Designing a nanobody against the pyocin activator protein PrtN

This site on the pyocin activator protein PrtN poses a mixed chemical problem. A loop presents aromatic rings and prolines among charged residues, and nearby helices add more charge. A binder must cover the nonpolar surface without stranding charged groups away from water or a partner.

The target sequence is: MYKARFDPNYVQVAKHEAAEILGITTEELDHRRARDKHCPKGFRDWERFPPTTRFRLSDIYEYSENIMNRAQEAPTDPIVD

The starting nanobody is: QVQLVESGGGLVQAGGSLRLSCAASGSISDFEYVGWYRQAPGKQRELVAVINSGGRTQYADSVEGRSTISSDNAKNTVYLQLSSLKPEDTAVYYCNALANNFERGEGETTYWGQGTQVTVSS

Numbering runs sequentially along each chain, without an antibody scheme. Target residues are labelled as such, and all others belong to the binder. Every structure and every change in binding described here is computed, and none has been checked by experiment. Each variant is compared with its parent, the best design so far.

N52K changes a CDR2 asparagine that rests against target W46. The predicted result for binding is parity with the parent. Lysine lies against the same ring, suggesting that its methylene groups can stand in for the smaller side chain.

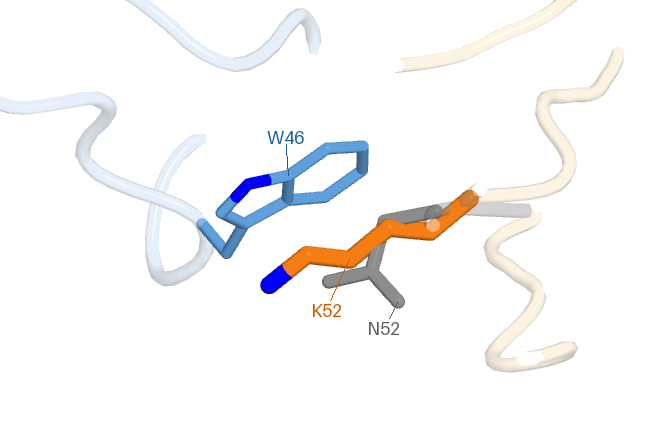
N52K beside target W46, with the old side chain gray, the new one orange and the target blue. Throughout, dashed lines are the polar contacts of just the one model drawn; the text goes by what most predictions agree on, which may be fewer bonds.

N52D+R56H changes that asparagine and a CDR2 arginine, which touches target W46 and forms a salt bridge with target E47. The pair seems unfavorable to predicted binding. The variant has no reliable modelled placement. Both replacements make CDR2 less positive near a target carboxylate, but their effects cannot be separated.

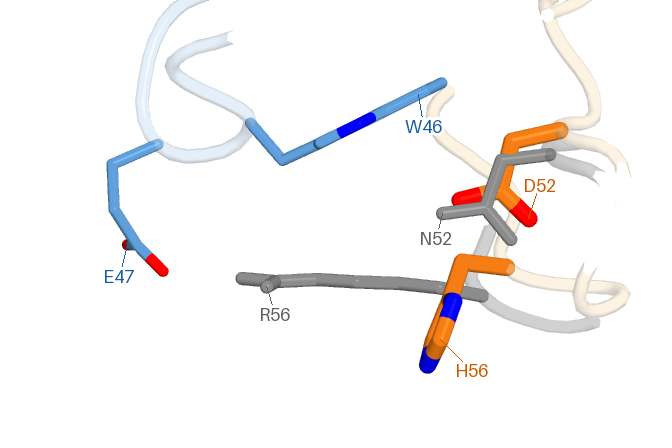
N52D+R56H with target W46 and E47.

N52D+G105A combines the aspartate at the target W46 contact with replacement of a CDR3 glycine that grazes target A34 and R35. Predicted binding worsens, and again the complex cannot be modelled with confidence. The shared aspartate is a suspect, since burying a carboxylate against a ring is costly, though it is not tested alone.

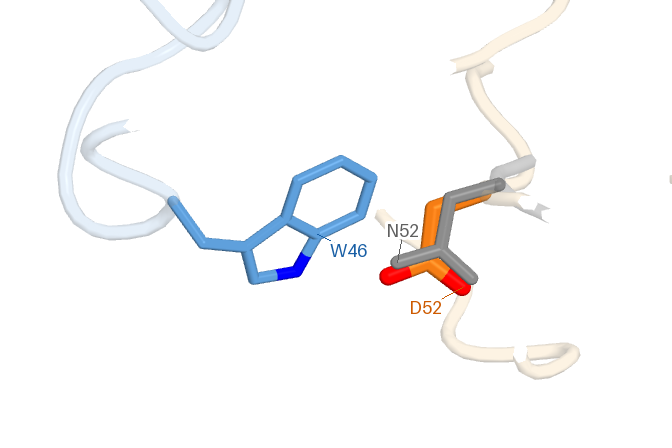
N52D with target W46.

I51V+R56K shortens a CDR2 isoleucine at the fringe of target W46 and replaces the arginine touching target W46 and E47. Computed binding holds steady. Valine remains peripheral, while lysine keeps both the packing and the salt bridge, as suits another long, positive side chain.

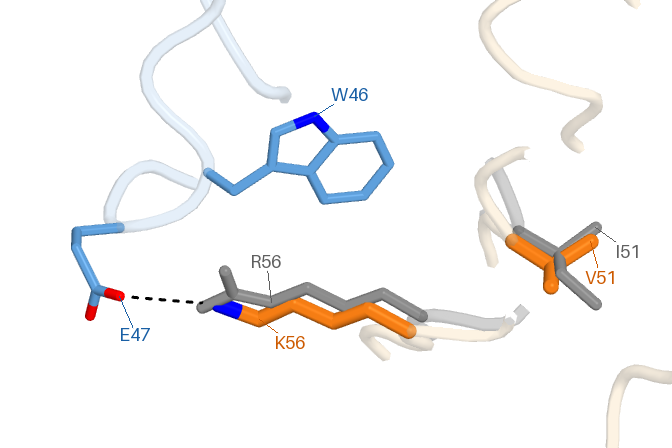
I51V+R56K with target W46 and E47.

Y33F removes the hydroxyl from a CDR1 tyrosine lying against target R44 and W46. The prediction is a tie with the parent. Phenylalanine makes both contacts, so the hydroxyl appears dispensable.

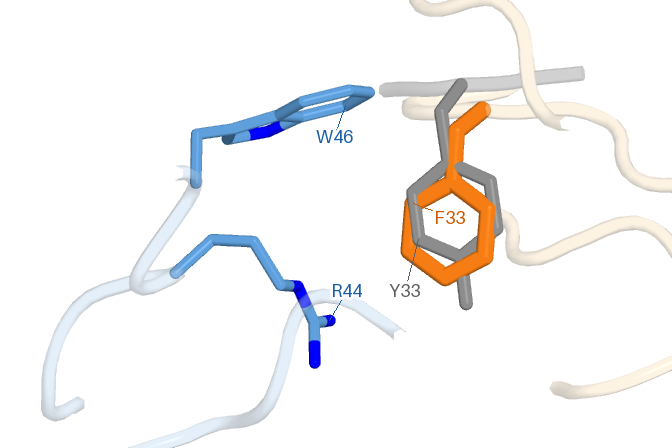
Y33F with target R44 and W46.

I51L+L98F changes two marginal residues, one near target W46 and the other, in CDR3, near target R44. Together they seem inconsequential for predicted binding. L51 has no lasting contact, and F98 settles against target R44. However, Y33 leaves that arginine, Q58 leaves target W46, and E108 nears the like charge of target D30. Gains and losses may cancel.

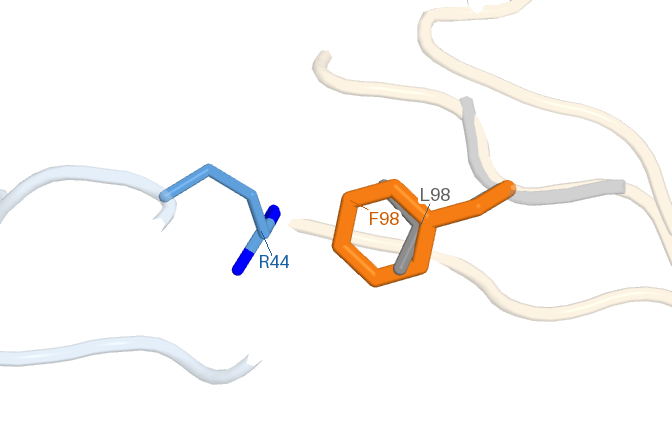
L98F with target R44.

Y59W+F102A enlarges a CDR2 tyrosine that only brushes target F49 and truncates a CDR3 phenylalanine that covers target R33, A34 and K41. Modelled binding worsens, with no dependable structure to inspect. Alanine would leave that patch largely uncovered, but the bulky tryptophan could also be responsible.

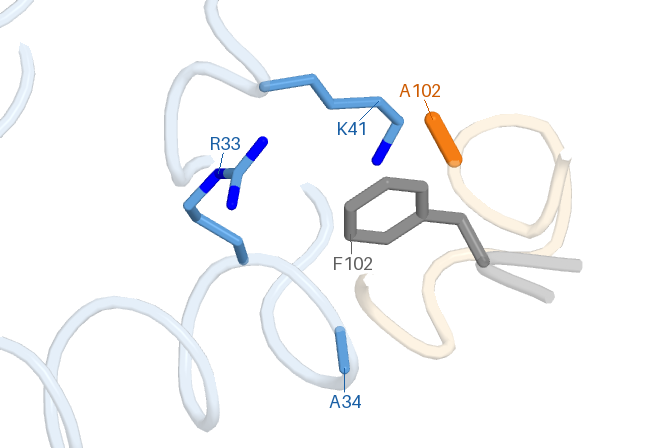
F102A with target R33, A34 and K41.

Y59L changes only the tyrosine at the edge of target F49. Predicted binding stays level with the parent. Leucine makes equally little contact, so an aromatic ring seems unnecessary here.

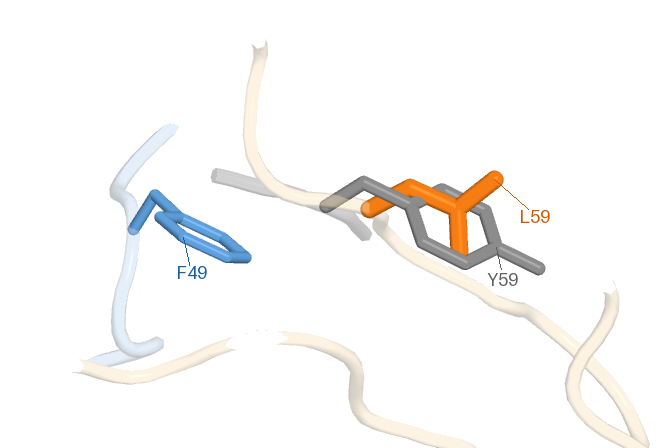
Y59L beside target F49.

R56M+Y59F removes the charge paired with target E47, at a position also touching target W46, and the hydroxyl of the tyrosine near target F49. The computed result is parity. Methionine still lies on target W46 but cannot form the salt bridge, and F59 stays peripheral.

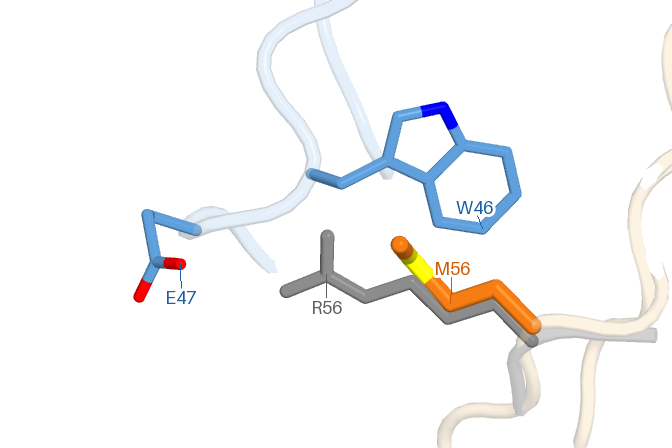
R56M with target W46 and E47.

R56M alone isolates the replacement of the arginine that contacts target W46 and E47. It appears to make no difference to predicted binding. The packing again survives without the ion pair. Exposed salt bridges often contribute little because water solvates the separated charges well, and that may apply here.

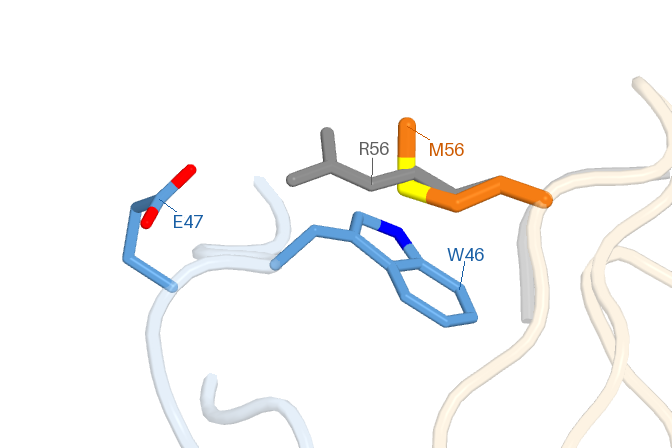
R56M on its own, with target W46 and E47.

Y33D+G105E puts acids in place of the tyrosine on target R44 and W46 and the glycine near target A34 and R35. Predicted binding holds. D33 gives up the packing and forms a salt bridge with target R44, while E32 and E108 lose theirs to that arginine. E108 instead pairs with target K15, hydrogen bonds to target T53 and approaches target D30. E105 remains marginal. The charges seem to exchange partners without net benefit.

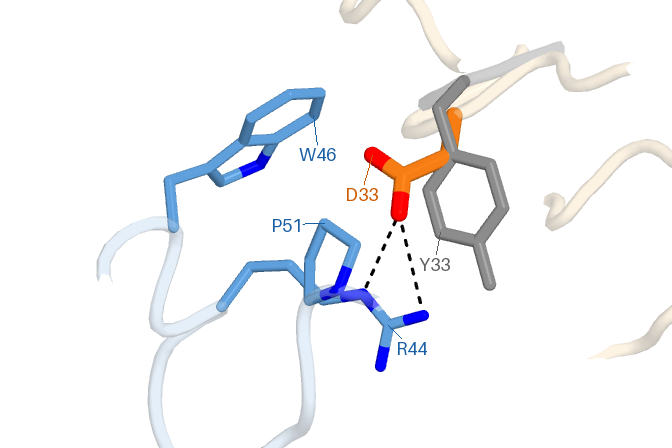
Y33D with target R44, W46 and P51.

Q58L replaces a CDR2 glutamine that lies on target W46 and F49 and hydrogen bonds to the backbone of target W46 and R48. Predicted binding improves, and this variant becomes the parent. Leucine sacrifices the hydrogen bonds, keeps both ring contacts and adds target P51. Burying a branched hydrocarbon among these rings probably pays better than hydrogen bonds that must compete with water.

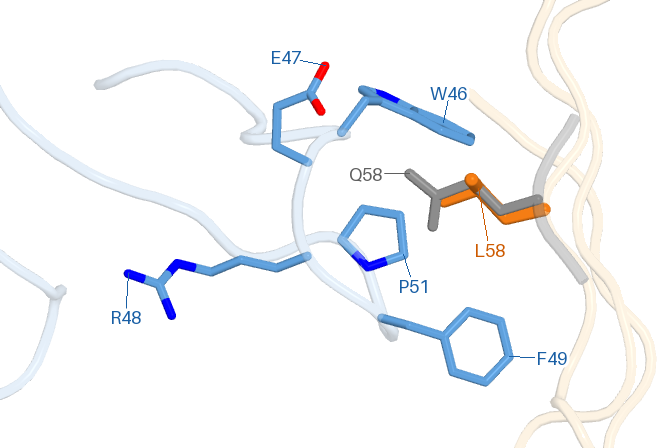
Q58L with target W46, E47, R48, F49 and P51.

S53N+R56K changes a CDR2 serine with no regular target contact and the arginine that pairs with target E47, rests on target W46 and now hydrogen bonds to its backbone. The computed result is a gain, so both replacements are carried forward. N53 stays off the target, K56 keeps only the salt bridge, and E108 moves near target D30. These contacts do not explain the improvement.

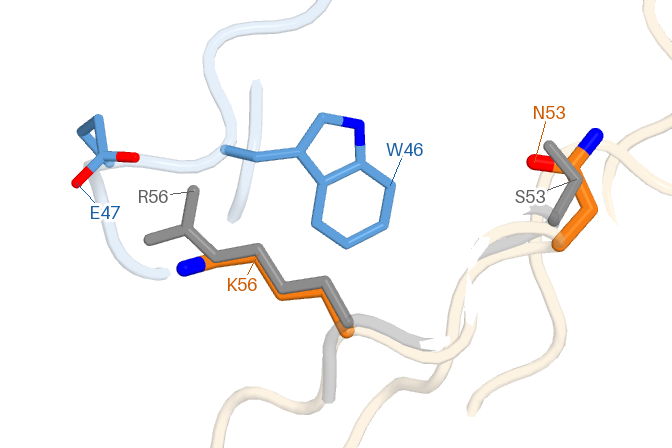
S53N+R56K with target W46 and E47.

N52D+E108P changes the asparagine on target W46 and a CDR3 glutamate that sits near target D30 and forms salt bridges with target R33 and R44. The pair is predicted to be strongly unfavorable, and no trustworthy arrangement emerges. Proline removes the charge and constrains the loop backbone, but the aspartate has accompanied losses before, so blame cannot be assigned.

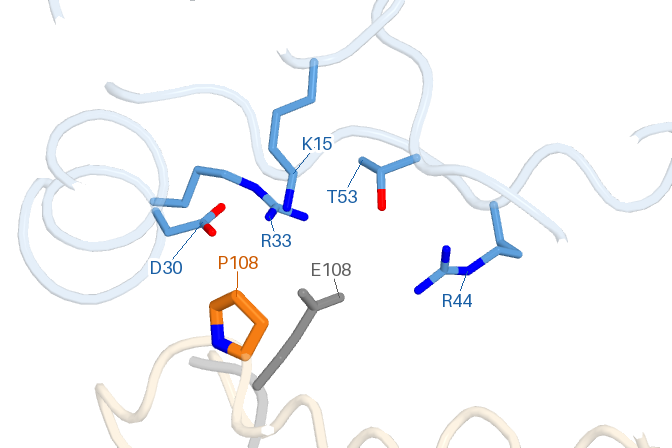
E108P with target K15, D30, R33, R44 and T53.

E32H+L58F replaces the CDR1 glutamate paired with target R44 and the leucine nestled among target W46, F49 and P51. Modelled binding worsens greatly. H32 loses the salt bridge and only skims target R44 and W46. F58 keeps the aromatic contacts but trades target P51 for target R48. Y33 and V50 shift from target R44 and W46, respectively, to target F49, and L47 leaves target P50. Both charge pairing and packing are disturbed.

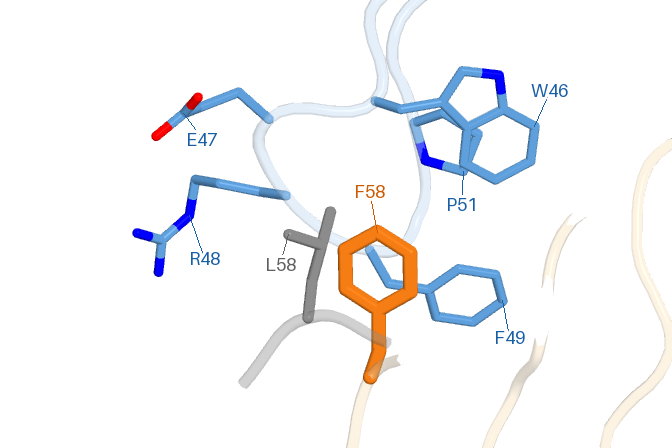
L58F with target W46, E47, R48, F49 and P51.

Y33R+N52A changes two residues lying on target W46, the tyrosine also touching target R44. Predicted binding deteriorates relative to the parent. Both new side chains reach target W46, but R33 of the binder now places a positive charge beside target R44. V50, K56 and L98 lose contacts with target P51, E47 and R44, respectively. Repulsion is a plausible cause, although the alanine may contribute.

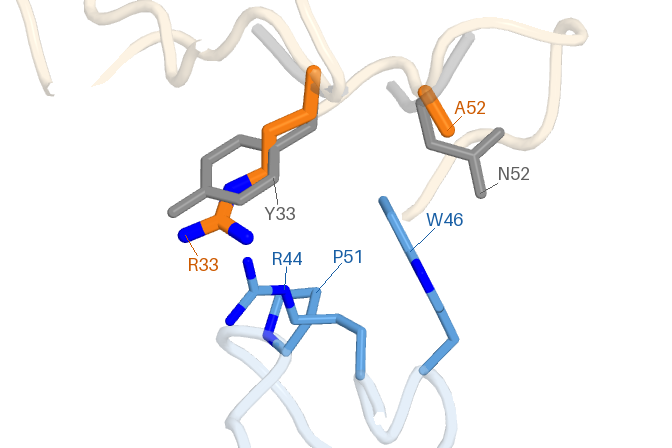
Y33R+N52A with target R44, W46 and P51.

L58F alone enlarges the leucine touching target W46, F49 and P51. The computed result is a loss. The ring again trades target P51 for target R48, and Y33, L47 and V50 rearrange as before, suggesting that phenylalanine is too bulky or the wrong shape. The loss is smaller than with E32H included, which implies that replacing the glutamate has its own cost.

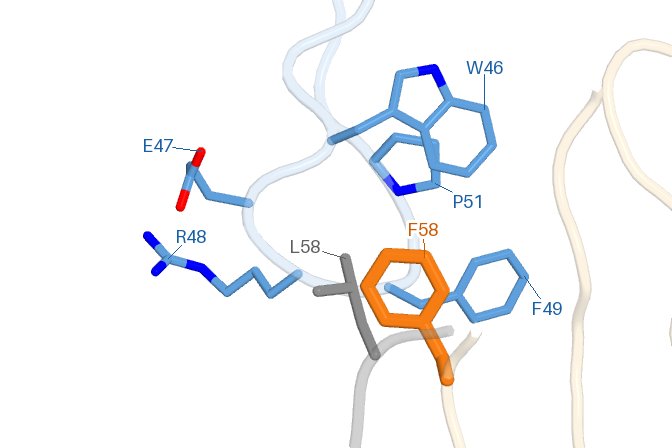
L58F on its own, with target W46, E47, R48, F49 and P51.

F102L+T110D replaces the phenylalanine on target R33, A34 and K41 and a CDR3 threonine that makes no persistent contact. The pair seems favorable to predicted binding, and it enters the parent. Leucine covers the same residues and D110 stays off the target, while K56 loses its salt bridge and L98 leaves target R44. Leucine might fit better, or the added acid might suit a nearby basic surface, but the contacts do not establish either.

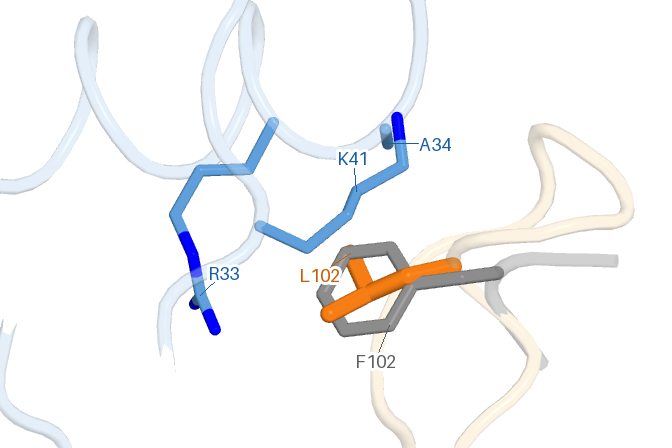
F102L with target R33, A34 and K41.

E32Q+N52I neutralizes the glutamate that packs and pairs with target R44 and replaces the asparagine on target W46. Predicted binding worsens sharply. The nanobody shifts, and Q32 loses regular contact, although I52 still touches target W46. Y33 gains a hydrogen bond to target R44, and framework Y37 reaches target P51 and the backbone of target W46. Meanwhile, L47 leaves target F49 and P50, and V50 leaves target P51. Losing the acid may release an anchor, though the branched isoleucine could also force the shift.

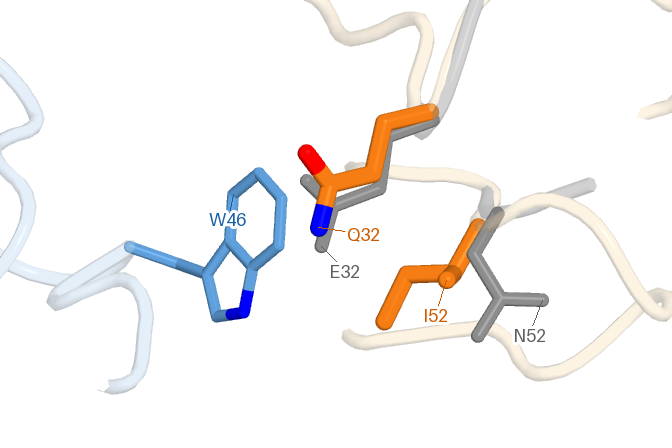
N52I+E32Q near target W46, with the old binder superimposed on the new pose.

The best design overall carries S53N+R56K+Q58L+F102L+T110D. It is predicted to bind far better than the starting nanobody, with moderate confidence in the modelled interface.

Its sequence is: QVQLVESGGGLVQAGGSLRLSCAASGSISDFEYVGWYRQAPGKQRELVAVINNGGKTLYADSVEGRSTISSDNAKNTVYLQLSSLKPEDTAVYYCNALANNLERGEGETDYWGQGTQVTVSS

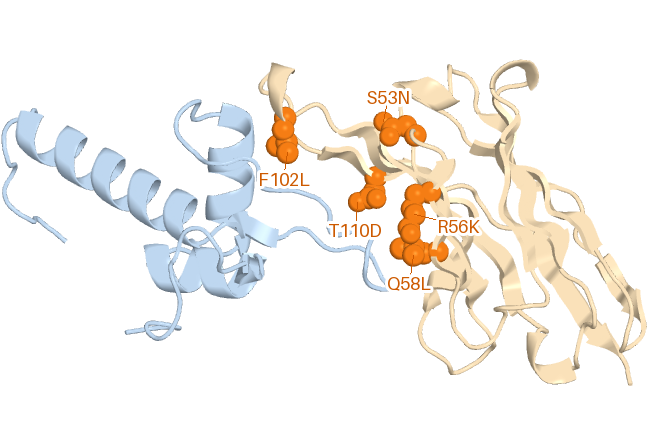
The final complex, with the target pale blue, the binder pale orange and the changed side chains as orange spheres.

The predictions favor close nonpolar coverage of target W46, F49, P50 and P51, supplied by Y33, V50, N52, K56, L58 and framework L47 and A60. Position 58 gives the clearest lesson, with leucine preferred over both glutamine and phenylalanine. Position 56 accepts arginine, lysine or methionine, so its charge seems optional, and positions 51 and 59 are peripheral. At position 102, leucine or phenylalanine covers target R33, A34 and K41.

The predictions also favor acidic partners for the target's arginines, with E32 facing target R44 and E108 reaching target R33 and R44. They argue against a large ring at 58 and against neutralizing position 32. On weaker evidence from paired replacements, they also discourage arginine at 33, aspartate at 52, alanine at 102 and proline at 108.